User: The target is a glutaredoxin domain-containing protein from leotiomyceta: MGSSLSTPKNDPQVEAHIQRLVAENPVIAFTKVTCPYCASTKLILKQKRVQHVCIDVDITSGGSALHHTLKQMTGQRTVPCIFINGQRIGGNSELRALKKSGELDKMLESVPRTADHVG

The starting design is a 76-residue minibinder: DEKDDEDEVREFLKLIIRAMAKADDEDDEDRRAFMDFYERLYRMLRRRRGDAGAAKAIEKAFDEALDEVLEEEEED

Backbone model:
Amino acid sequence: MGSSLSTPKNDPQVEAHIQRLVAENPVIAFTKVTCPYCASTKLILKQKRVQHVCIDVDITSGGSALHHTLKQMTGQRTVPCIFINGQRIGGNSELRALKKSGELDKMLESVPRTADHVG
Amino acid sequence: DEKDDEDEVREFLKLIIRAMAKADDEDDEDRRAFMDFYERLYRMLRRRRGDAGAAKAIEKAFDEALDEVLEEEEED
Repeated sequence: MGSSLSTPKNDPQVEAHIQRLVAENPVIAFTKVTCPYCASTKLILKQKRVQHVCIDVDITSGGSALHHTLKQMTGQRTVPCIFINGQRIGGNSELRALKKSGELDKMLESVPRTADHVG
Repeated sequence: DEKDDEDEVREFLKLIIRAMAKADDEDDEDRRAFMDFYERLYRMLRRRRGDAGAAKAIEKAFDEALDEVLEEEEED
């Protein structure tokens, strides 16, 4: 969190909300519906069958303020902005690299799986 | 009408998702095809519904299309 503390333009209430979202959701991505890289991220996370949250900042109420604050907190101006187990891993390129190396599966071992298969 | 449009969007999204899934480990060319397909879908919808309407249509249909494609992969 050190780098995000160096950007004083953050709205403290929105920043606390983002911190809560990241803390409460082992896998969360801040995304845009209009972004094809975000679509790639959503596919990867669905394929892993882990519980995850995607916040589409381009259609969510208050999403512009959320995205503005997220950029200031993280220094990452682009979407997707992906957090796993409270740690920012970056965007789609970083997620794909973790997938290819096998590290993504290791990071996700502790994440609850989706309840989508019976029998 | 709107149900028919949503089915059309979902089917286009399924095509895009299948292409993206096949390009999962591939380099720039397959990724560029995916980017082109997604951008074309957005432009088509924007002409019909404007920017906000296009985003809403994609958001509504995308999770359904993902689930349908992933179900198809499990059946194989």

Where do they meet?

Model: Every structure and effect here comes from a model that predicts and scores the interface, not from measurement. The binder's three helices cover a largely nonpolar target patch including V33, P36, Y37, A39, L43 and I59. Around it lie the target's positive K42, K46, R49 and R96, and its negative D56.

User: What happens with L66→Y and E74→K in the binder?

Model: Both sit in helix 3, where L66 rests against target K42, L43 and K46, and E74 forms a salt bridge with target R49. The variant is predicted to bind worse. Y66 loses target K42 and K74 finds no lasting partner, so either added bulk or reversed charge could be responsible.

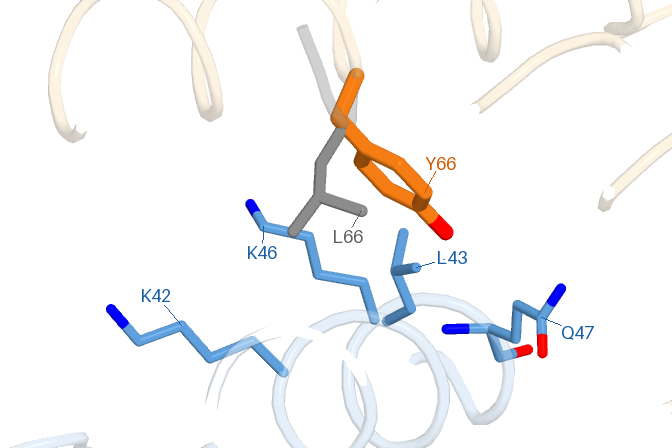
Binder L66→Y is shown beside target K42, L43, K46 and Q47, with the old side chain gray, the new one orange and target residues blue. Dashes in these pictures mark polar contacts in a single prediction; the text follows the consensus of the predictions, so the two can differ.

User: And L66→F alone?

Model: This replaces the same leucine, beside target K42, L43 and K46, and underperforms in silico. F66 loses target K42, while binder D67 and L70 lose target K46. A rigid ring may crowd this stretch of the interface.

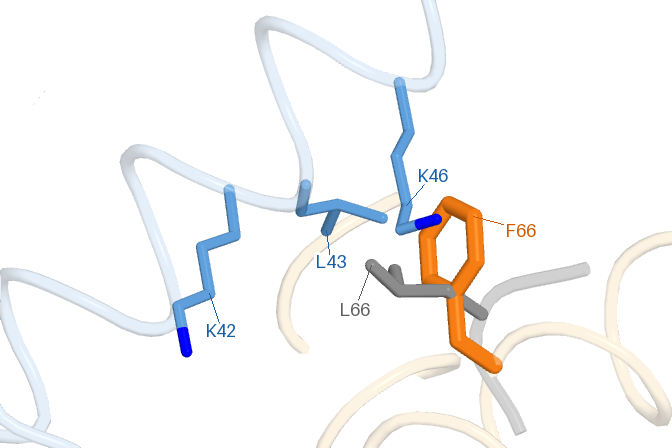
Binder L66→F appears with target K42, L43 and K46.

User: What about Y38→N, Y42→W and E74→K?

Model: In helix 2, Y38 hydrogen-bonds to the target's V33 backbone and lies against its T34, P36 and A39. Y42 touches target T34, and E74 pairs with target R49. The combination is computed to be unfavorable. No reliable binding arrangement emerges, so the new contacts are unknown. Asparagine may be too short to replace Y38, but its effect is not isolated.

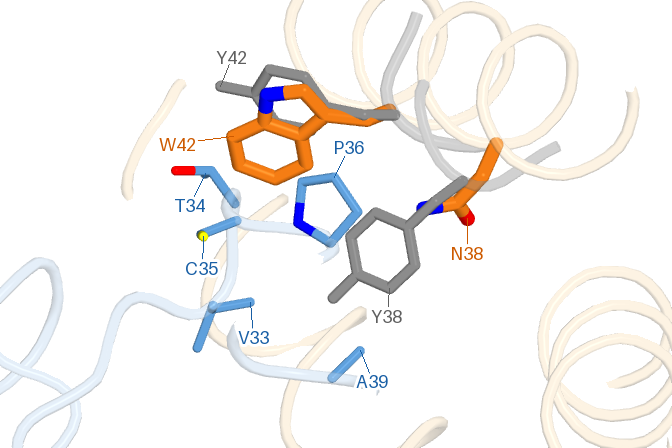
Binder Y38→N and Y42→W are overlaid on the parent's pose near target V33, T34, P36 and A39.

User: How do M35→I, A55→L and E59→I fare?

Model: M35 in helix 2 contacts target P36 and Y37. In helix 3, A55 grazes target V33, T34 and I59, while E59 lies against target V33 and I59, near the like-charged D56. These replacements are expected to reduce affinity. I35 keeps the same partners, and binder L55 and I59 both meet target V33 and I59. The contacts do not explain the decline.

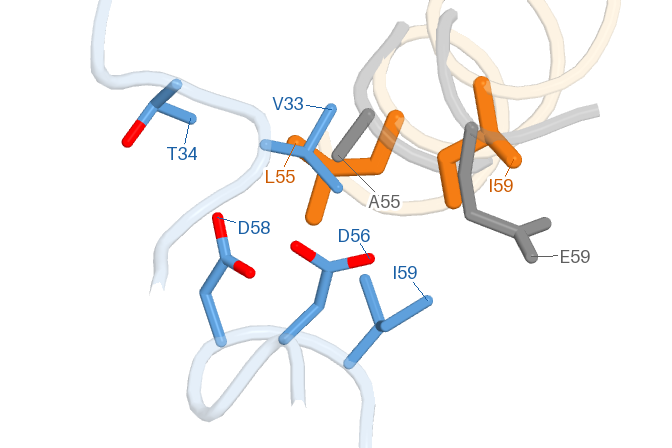
Binder E59→I and A55→L are drawn with target V33, T34, D56 and I59.

User: What does E59→K do?

Model: It reverses the charge of that glutamate beside target V33, I59 and D56. This variant is predicted to bind far better and becomes the parent sequence. K59 keeps the nonpolar contacts and forms a salt bridge with target D56, despite the target's K42 nearby. Turning repulsion into attraction probably explains the gain, while lysine's long carbon chain preserves the packing.

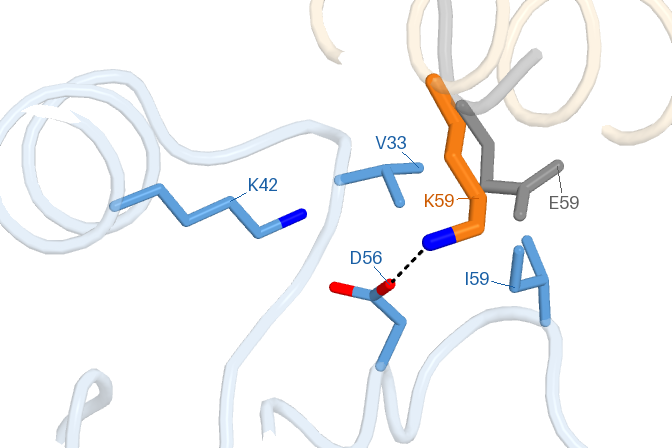
Binder E59→K is shown among target V33, K42, D56 and I59.

User: And L66→Y on this parent sequence?

Model: L66 still touches target K42, L43 and K46. The replacement is computed to be strongly unfavorable. Y66 retains only target L43 and K46, and although binder E26 gains a salt bridge to target R96, the result again suggests that a ring fits poorly here.

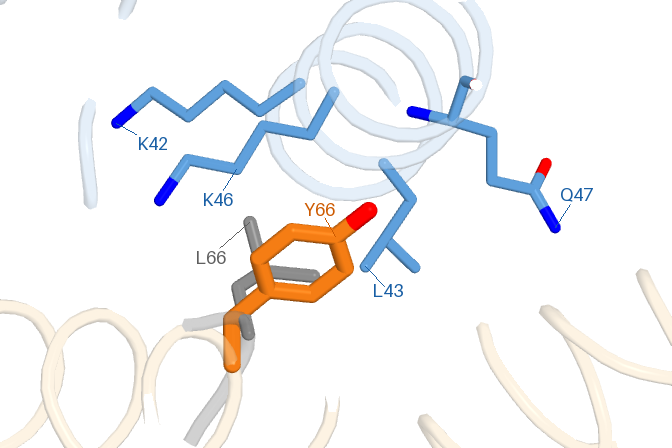
Binder L66→Y appears beside target K42, L43, K46 and Q47.

User: What about D28→E, R31→E and L70→M?

Model: In helix 2, D28 has no stable partner and R31 lies against the similarly positive target R96. L70 in helix 3 touches target K46, and its backbone hydrogen-bonds to target R49. The variant outperforms in silico, so all three replacements enter the parent sequence. E31 forms a salt bridge with target R96 and hydrogen bonds with target S40 and N92. M70 adds packing against target Q47 and R49, while E28 only brushes target R96. The charge reversal is a plausible contributor, though not tested alone.

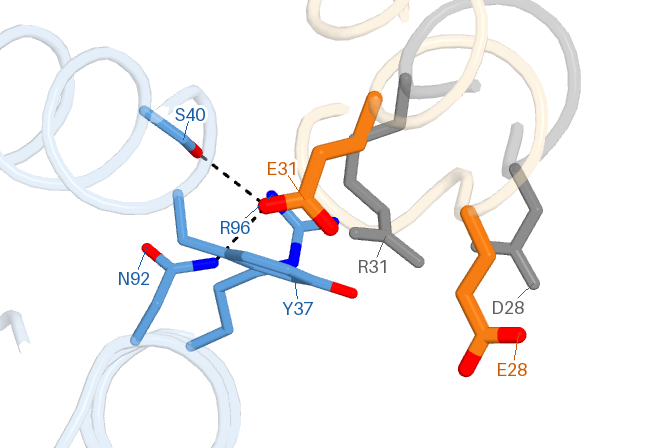
Binder R31→E and D28→E are drawn with target Y37, S40, N92 and R96.

User: How about F34→M with M70→E?

Model: F34 in helix 2 covers target A39 and S40, and M70 spans target K46, Q47 and R49. Predicted binding is worse. E70 makes salt bridges with target K46 and R49, but M34 has no lasting contact and binder E31 loses its hydrogen bonds. The new charge pairs may not make up for those losses.

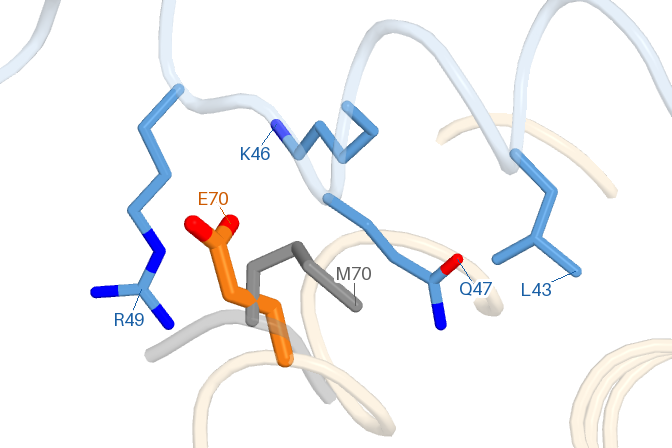
Binder M70→E is shown near target L43, K46, Q47 and R49.

User: And D27→L, E73→D and E74→G?

Model: Loop residue D27 grazes target R96, and E73 in helix 3 grazes target R49. E74 pairs with that arginine but also sits near target D116. Expected affinity is about the same, and the parent sequence stays. All three new residues make only marginal contact, suggesting that the E74 salt bridge is dispensable.

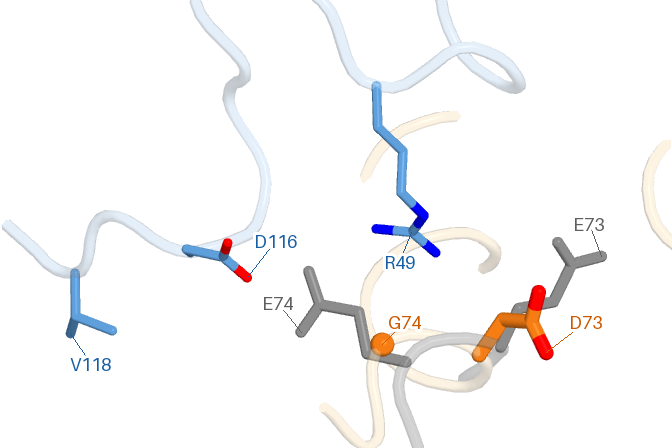
Binder E74→G and E73→D appear with target R49, D116 and V118.

User: What does E73→D do by itself?

Model: E73 hardly reaches target R49, and shortening it is computed to be neutral. D73 keeps the same charge and glancing contact, which probably explains why.

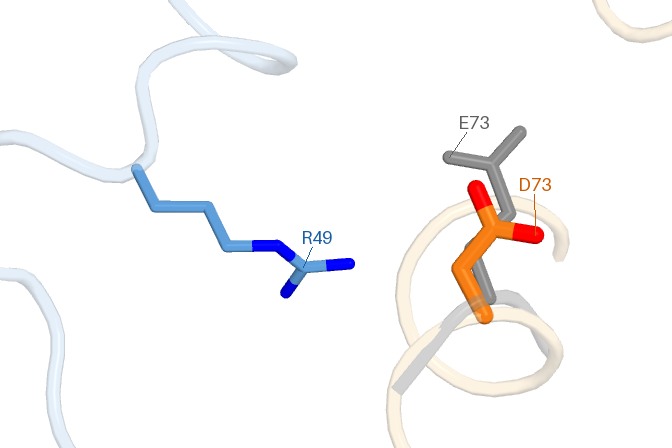
Binder E73→D is drawn beside target R49.

User: What about D25→E, M35→P and E74→R?

Model: Loop residue D25 has no stable partner, M35 touches target P36 and Y37, and E74 pairs with target R49. The variant underperforms by a wide margin in silico. E25 stays unengaged and P35 keeps methionine's partners, but R74 faces a like charge in target R49, and binder E31 loses its hydrogen bonds. Proline lacks a backbone amide hydrogen and may distort helix 2, compounding the repulsion.

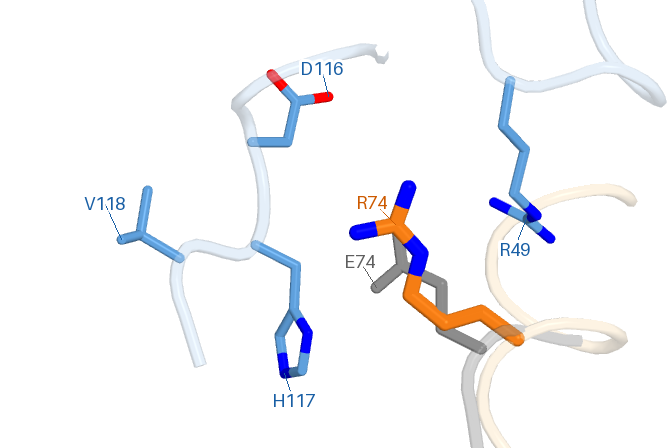
Binder E74→R is shown with target R49, D116, H117 and V118.

User: How do A21→I and A54→G fare?

Model: A21 in helix 1 just brushes target Q47, and A54 in helix 3 has no regular contact. The pair is expected to enhance affinity and joins the parent sequence. I21 settles against target L43 and Q47, while G54 remains unengaged. The larger nonpolar side chain probably fills spare room, though glycine could also contribute.

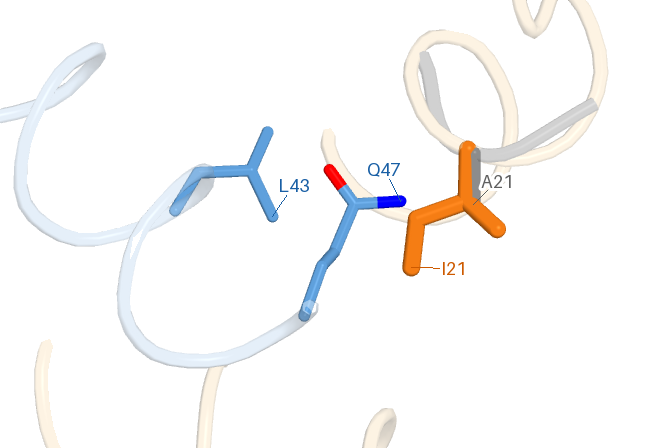
Binder A21→I appears beside target L43 and Q47.

User: And E39→H?

Model: Binder E39 in helix 2 only skims target P36. Predicted binding is essentially unchanged, so the replacement is not kept. H39 is just as peripheral, which may explain the tolerance.

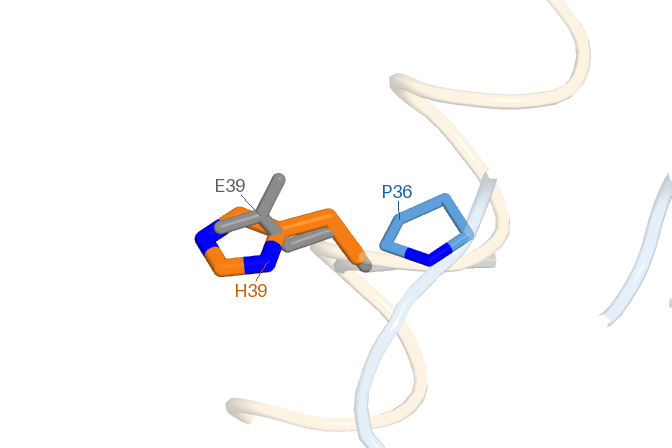
Binder E39→H is drawn with target P36.

User: What happens with D24→M, F34→M and R49→M?

Model: The binder's D24, in a loop, and its own R49, in helix 2, lack stable partners, while F34 covers target A39 and S40. This set is expected to reduce affinity sharply. M24 reaches target L43 and I44, but M34 and M49 make no lasting contact, and binder Y38 loses its hydrogen bond. Both variants containing F34→M decline, which implicates the ring without proving its role.

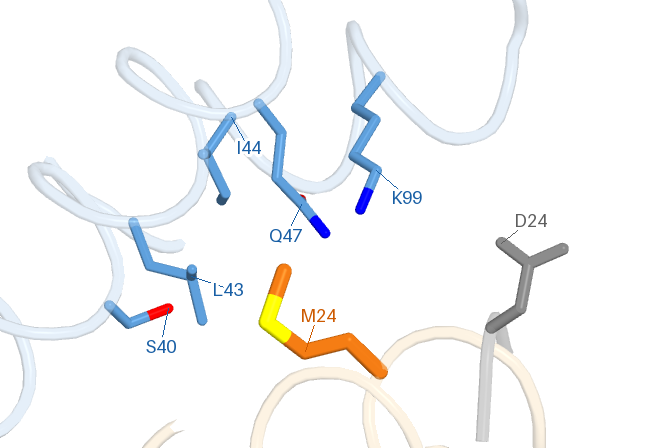
Binder D24→M is shown near target L43, I44 and K99, with the old binder overlaid on the new pose.

User: What about E31→Q, K59→R and F62→L?

Model: E31 engages target S40, N92 and R96, K59 pairs with target D56, and F62 in helix 3 lies against target A39 and K42. The computed effect is unfavorable. R59 preserves its salt bridge, whereas Q31 hydrogen-bonds to target S40 and R96 without a charge pair, and L62 loses target K42. Either loss could matter.

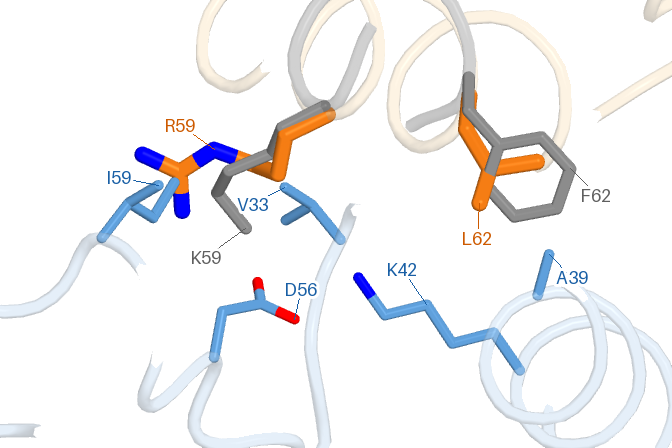
Binder K59→R and F62→L appear with target V33, A39, K42, D56 and I59.

User: And I58→L with L66→E?

Model: In helix 3, I58 touches target V33, and L66 meets target K42, L43 and K46. The variant performs about equally in silico and is not kept. L58 retains target V33. E66 contacts target L43 and K46 and hydrogen-bonds to that leucine's backbone. It loses target K42 just as the aromatic residues do, so their problem is more likely shape than that missing contact.

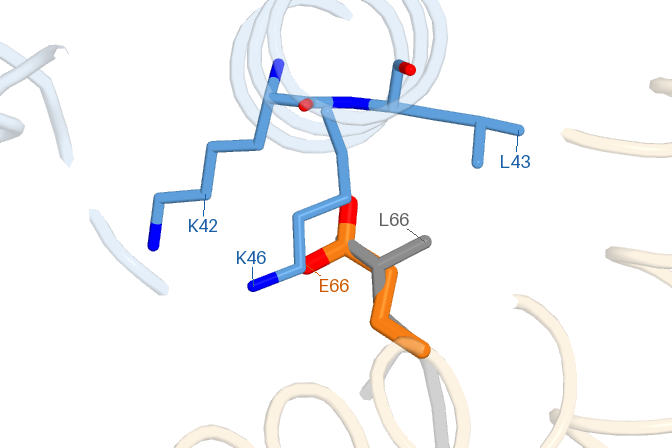
Binder L66→E is drawn beside target K42, L43 and K46.

User: Which design comes out best overall?

Model: It carries A21→I, D28→E, R31→E, A54→G, E59→K and L70→M, and is predicted to bind far better than the start, with a confidently modelled interface: DEKDDEDEVREFLKLIIRAMIKADDEDEEDERAFMDFYERLYRMLRRRRGDAGGAKAIKKAFDEALDEVMEEEEED

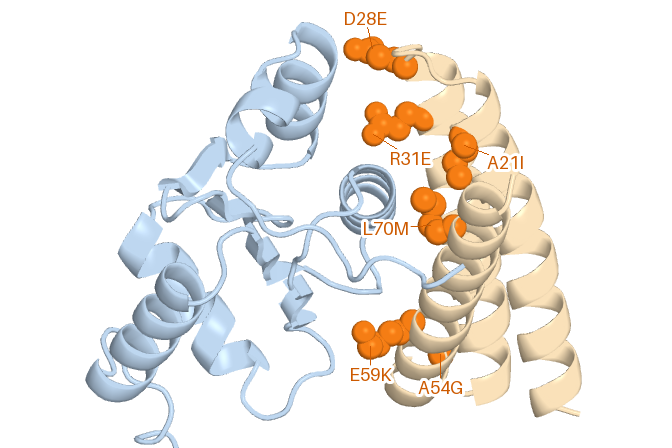
The whole complex shows the target in pale blue and the binder in pale orange, with side chains that differ from the start as orange spheres.

User: What does this target want from a binder?

Model: The predictions favor a nonpolar center bordered by complementary charges. The clearest preference is lysine at binder position 59, facing target D56. Glutamate at 31, facing target R96, also appears favored, as do isoleucine at 21 and methionine at 70 near target Q47, though that evidence comes from combined replacements.

In the modelled center, binder F34, Y38 and F62 surround target A39 with aromatic rings, M35 covers target P36 and Y37, and M20 and L66 meet target L43. Acidic binder residues D63 and D67 pair with target K42 and K46, while positions 39 and 73 appear tolerant.

The predictions argue against tyrosine or phenylalanine at binder position 66. Less directly, they disfavor removing the central rings, putting proline in helix 2, or placing a positive charge at 74 beside target R49.